# Shaping a minibinder for a DUF4625 domain-containing protein

The target is a DUF4625 domain-containing protein from Bacteroidota.

Target sequence: MKKLTTFVAIVMSVLLFASCDKDEGKLPNIAFKTGATYISSDVTLSKDTTVLIGINASKSEDKDVLKTFDGSRSYDGAAAASFTSETLSGSNGDSYSKDVSITTRSQAGTENYTFTVVNKDGLKNTVSLTVTVN

Starting binder: SPESEDPPPEQTEEFEQRMRELVAELEAKYGAPPEDSDQSPEARARRAEFRQRLQEAFTQLHREVIAELQQ

Nothing here is measured; every structure and outcome is a computed prediction.

## The target's backbone at Tyr38 and Thr50

In the binder's first helix, Glu10 makes a backbone hydrogen bond to target Ser101. In its second, Arg51 bonds to the backbone of target Gly35 and Tyr38 and rests against Ala36. True or false: E10V with R51Q strengthens predicted binding?

True, and this variant becomes the baseline. Val10 has no lasting contact, Gln51 keeps the Tyr38 bond, and binder Glu16 gains one to Ser101. Neither substitution can be credited alone.

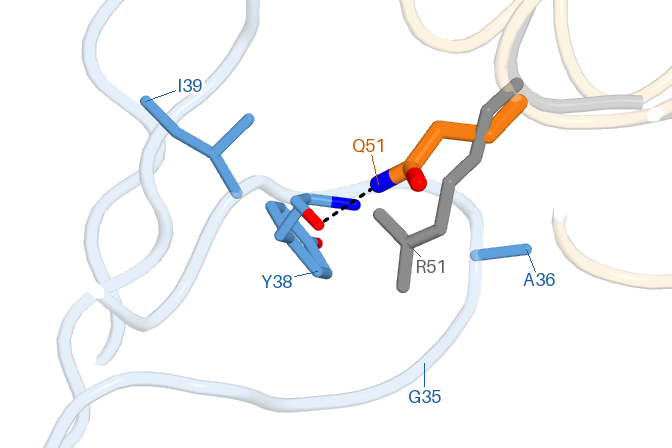
R51Q beside target Gly35, Ala36 and Tyr38, with the old side chain gray, the new one orange and target residues blue. Throughout, dashed lines are the polar contacts of just the one model drawn; the description keeps to bonds found in a majority of the models.

Binder Thr59 hydrogen-bonds to the backbone of target Thr50. If we introduce T59H, should we expect improvement?

No, expect a large decline. Histidine only grazes target Asp48, and the bond disappears, as does binder Gln51's to target Tyr38. The ring probably cannot fit where a small hydroxyl reaches the backbone.

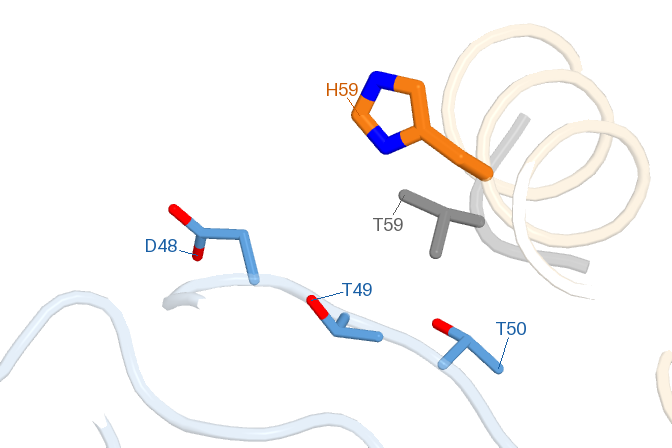
T59H beside target Asp48, Thr49 and Thr50.

## Around the target's Asp99 and Ser101

Binder Glu16 lies against target Asp99 and hydrogen-bonds to Ser101. Is the E16L variant better, worse or the same as the baseline?

Better, by prediction, and it is carried forward. Leu16 meets target Asp99 and Val100, while binder Val10 gains a backbone bond to Ser101. Removing a negative charge beside an aspartate likely outweighs the lost hydrogen bonds.

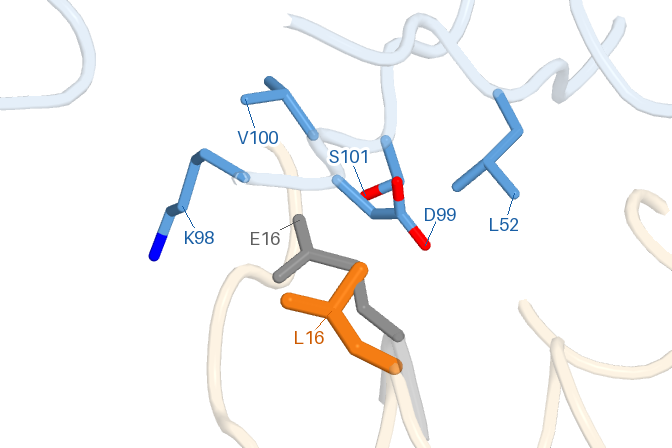
E16L beside target Asp99, Val100 and Ser101.

Binder Gln11 hydrogen-bonds to target Ser101, close to Leu16's contacts with Asp99 and Val100. Does Q11I with L16I bring stronger binding?

No, modelled binding about matches the baseline, which stays. Both isoleucines touch target Val100 and Ser101, with Ile11 also reaching Thr84 and Ile16 Asp99. Added packing may offset the lost bonds.

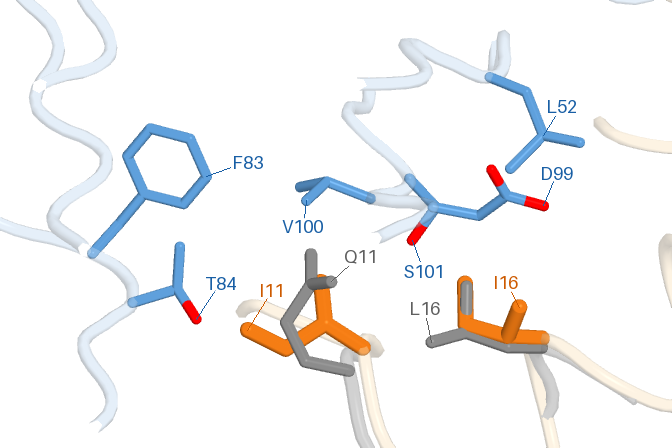
Q11I and L16I beside target Thr84, Asp99, Val100 and Ser101.

## Both helices against the target's strands

Binder Arg20 forms a salt bridge with target Asp99, and binder Phe58 covers target Thr50, Val51 and Leu52. True or false: R20F with F58Y strengthens binding?

False; predicted binding weakens. Phe20 trades the salt bridge for contact with Leu52 and Asp99. Tyr58 keeps the ring's contacts and bonds to target Thr37's backbone. Losing Asp99's polar partner or burying a hydroxyl could be responsible.

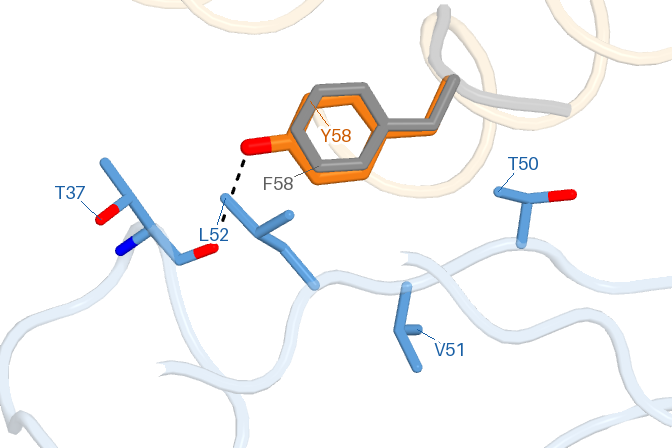
F58Y beside target Thr37, Thr50, Val51 and Leu52.

The binder's Val10 bonds to target Ser101, its Leu16 touches Asp99 and Val100, and its His62 lies against Thr50 and Thr103, bonding to the latter. Should we expect improvement from V10R, L16H and H62Y?

No, expect a decline. The binder shifts, Arg10 holds no contact, and Tyr62 loses the Thr103 bond. His16 adds bonds to Asp99 and Ser101, apparently too little to compensate, as binder Gln11 and Asp36 also lose theirs.

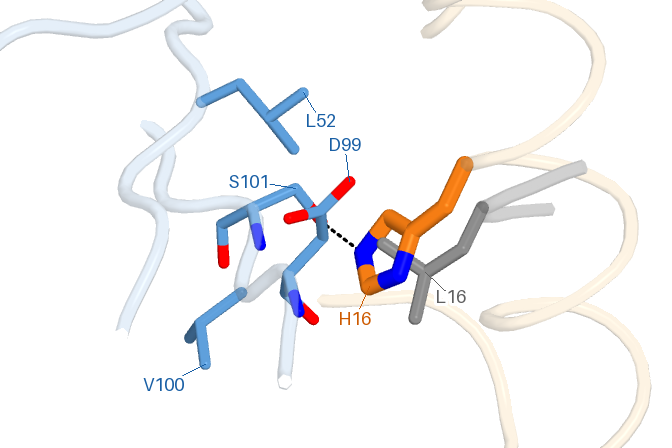
L16H beside target Leu52, Asp99, Val100 and Ser101.

Binder Val10 and Gln11 both hydrogen-bond to target Ser101. Is the variant with V10E and Q11A better, worse or the same?

About the same in prediction, so the baseline stays. Glu10 keeps the backbone bond, while Ala11 loses contact, suggesting that Gln11's bonds are dispensable.

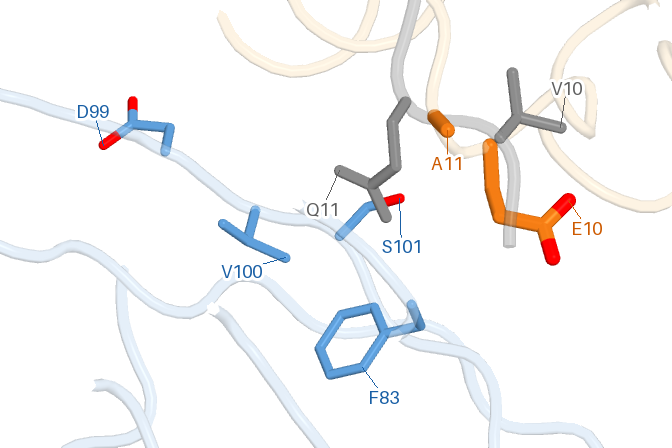
V10E and Q11A beside target Asp99, Val100 and Ser101.

The binder's Gln11 bonds to target Ser101, its Gln51 now rests on Ala36, and its His62 engages Thr50 and Thr103. Do Q11N, Q51R and H62R bring stronger binding?

No, computed binding weakens sharply. Asn11 loses contact, and Arg62 holds Thr103 but leaves Thr50. Arg51 regains its bonds to target Gly35 and Tyr38, which evidently do not rescue the combination. No single culprit can be identified.

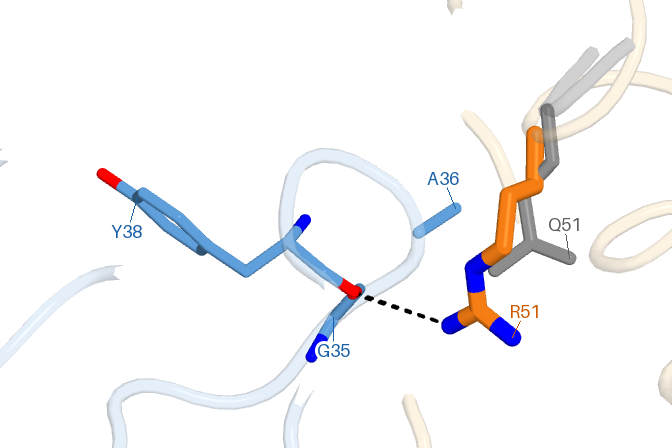
Q51R beside target Gly35, Ala36 and Tyr38.

## The loops and the neighboring core

Glu5, in the binder's opening loop, only brushes target Arg105. True or false: E5K strengthens binding?

False; predicted binding is essentially unchanged, and Glu5 stays. Lys5 skims target Arg105 and Gln107, probably too loosely for charge to matter.

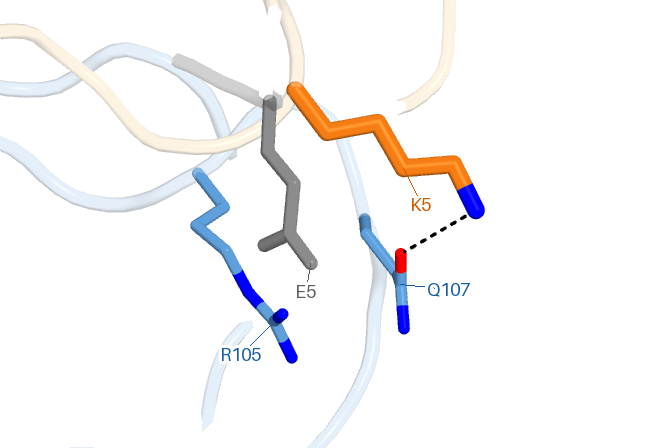
E5K beside target Arg105 and Gln107.

Binder Gln51 sits against Ala36 in a target loop. If we introduce Q51L, should the binder improve?

No, expect a decline. Leucine hardly reaches Ala36. A polar side chain may better suit this loop's exposed backbone.

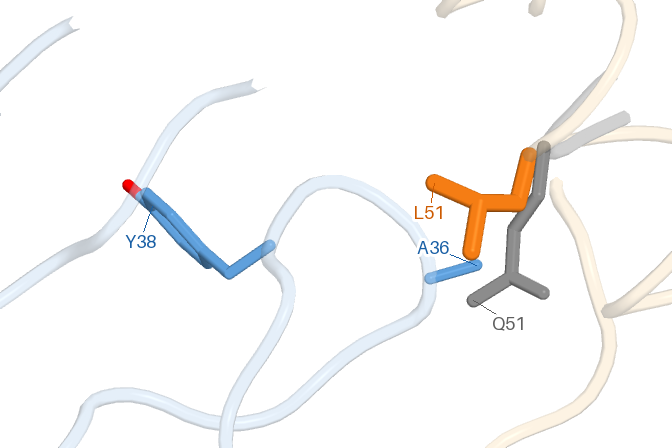
Q51L beside target Ala36 and Tyr38.

The binder's Glu5 brushes target Arg105, its Leu16 meets Asp99 and Val100, and its Phe58 spans Thr50 to Leu52. Is combining E5K, L16F and F58Q better, worse or the same?

Worse, by prediction, and the binder shifts. Phe16 adds contact with Leu52, but Gln58 scarcely touches the patch the ring covered. Losing that hydrophobic packing is a plausible cause, though it is not isolated here.

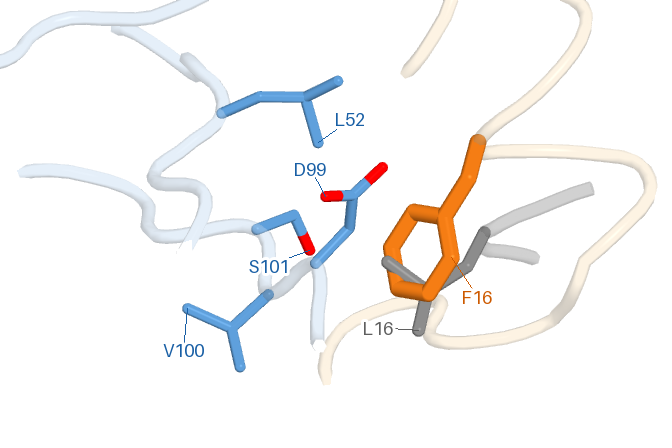
L16F beside target Leu52, Asp99 and Val100.

The binder's Gln11 bonds to target Ser101, its Gln51 touches Ala36, and its Phe58 covers Thr50 to Leu52. Do Q11R, Q51L and F58Y bring stronger binding?

No, predicted binding is far weaker. The binder cannot be placed reliably, so contacts offer no explanation, although Q51L is already unfavorable alone.

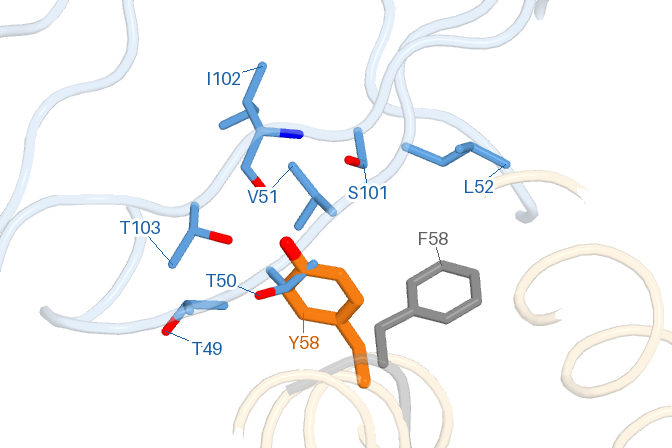
F58Y beside target Thr50, Val51 and Leu52, with the variant laid onto the baseline's pose.

## The first helix facing the target's Asp99

The binder's loop residue Pro7 has no lasting contact, its Val10 bonds to target Ser101, and its Arg20 pairs with Asp99. True or false: P7L, V10E and R20Y together strengthen binding?

True, predicted binding improves, giving a new baseline. Tyr20 hydrogen-bonds to Asp99, while Leu7 and Glu10 hold no steady contact. Binder Asp6 gains a salt bridge with target Arg73, and binder Gln11 releases Ser101. Unlike phenylalanine, tyrosine still offers Asp99 a polar partner, which may help, but the gain belongs to the whole set.

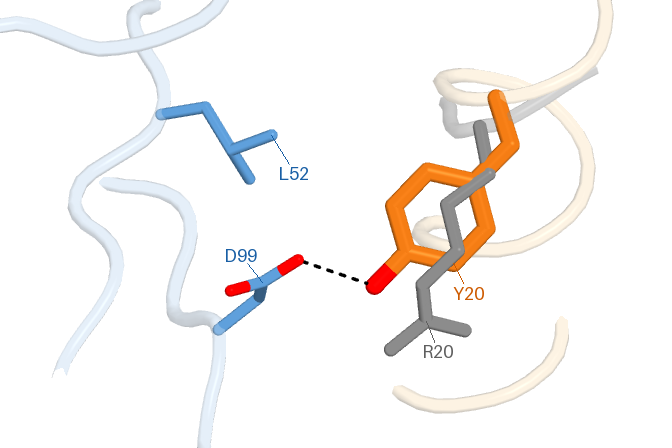
R20Y beside target Leu52 and Asp99.

Binder Leu16 now rests on target Asp99 alone. If we introduce L16E, should we expect improvement?

No, expect a decline. Glutamate bonds to target Ser101's backbone again, but probably also restores the repulsion with Asp99.

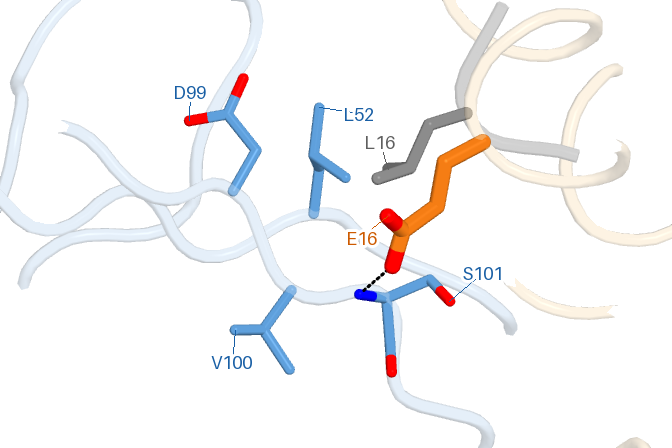
L16E beside target Asp99 and Ser101.

## Side chains flanking the core

Leu54, in the binder's second helix, leans on target Thr37. Is L54V better, worse or the same?

About the same in prediction, and leucine stays. The shorter valine only just reaches Thr37, suggesting that this contact contributes little.

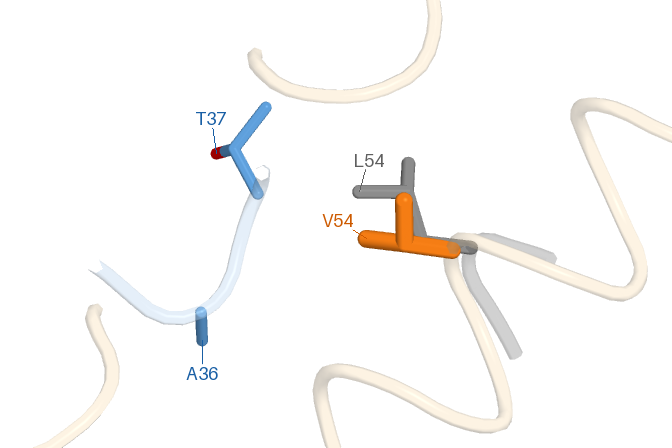
L54V beside target Ala36 and Thr37.

Binder Gln55 touches target Val51, while binder Thr59 touches Thr49 and bonds to Thr50's backbone. Does Q55E with T59S bring stronger binding?

No, modelled binding roughly matches the baseline, which stays. Glu55 contacts Thr49 and Val51, and Ser59 keeps the bond that histidine loses, consistent with a preference for a small hydroxyl side chain.

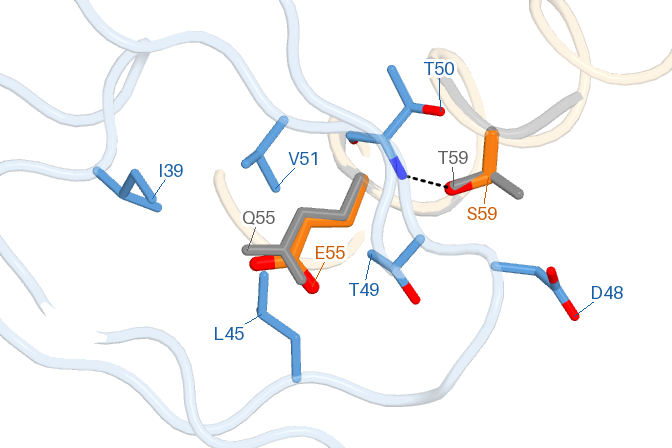
Q55E and T59S beside target Thr49, Thr50 and Val51.

Binder Leu16 still lies against target Asp99. True or false: L16F alone strengthens binding?

False; predicted binding is essentially unchanged, and leucine stays. Phe16 also reaches target Leu52, Val100 and Ser101, but binder Phe15 loses its packing and binder Asp6 its salt bridge, perhaps cancelling the gain. This tolerance points toward F58Q in the earlier decline involving L16F, though the baseline differs.

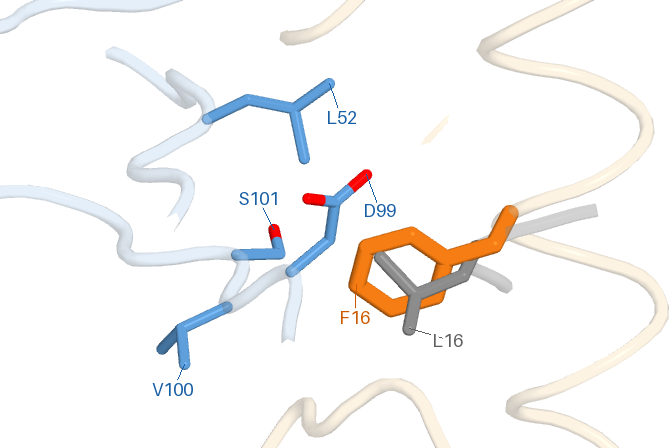
L16F beside target Leu52, Asp99, Val100 and Ser101.

## The whole interface

The best design carries P7L, E16L, R20Y and R51Q, with position 10 back at glutamate. It is predicted to be far better than the start, with a confidently modelled interface.

Final binder: SPESEDLPPEQTEEFLQRMYELVAELEAKYGAPPEDSDQSPEARARRAEFQQRLQEAFTQLHREVIAELQQ

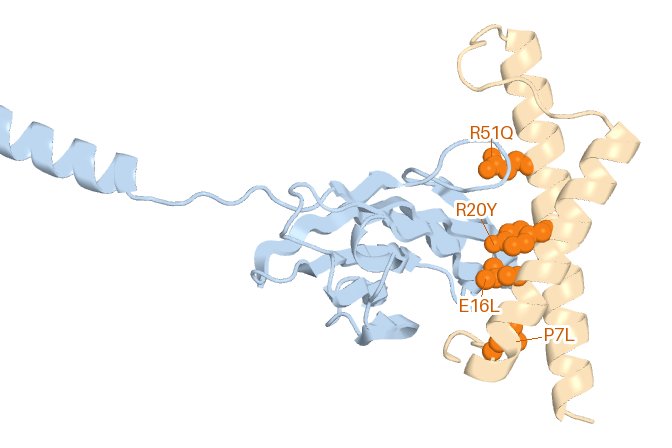
The final complex, with the target pale blue, the binder pale orange and side chains that differ from the start as orange spheres.

On the binder's second helix, the predictions favor phenylalanine at 58 over target Thr50 and Val51, a small hydroxyl side chain at 59 for Thr50's backbone, and glutamine at 51 beside the Tyr38 loop. They also support keeping binder His62 against target Thr50 and Thr103, although positions 58 and 62 change only in combinations.

On the first helix, they favor an uncharged, hydrophobic residue at 16 and, more tentatively, a hydrogen-bond donor at 20, both facing target Asp99. Binder positions 5, 10, 11 and 54 appear more forgiving. The predictions argue against glutamate at 16, leucine at 51, bulky histidine at 59 and, probably, giving up the ring at 58.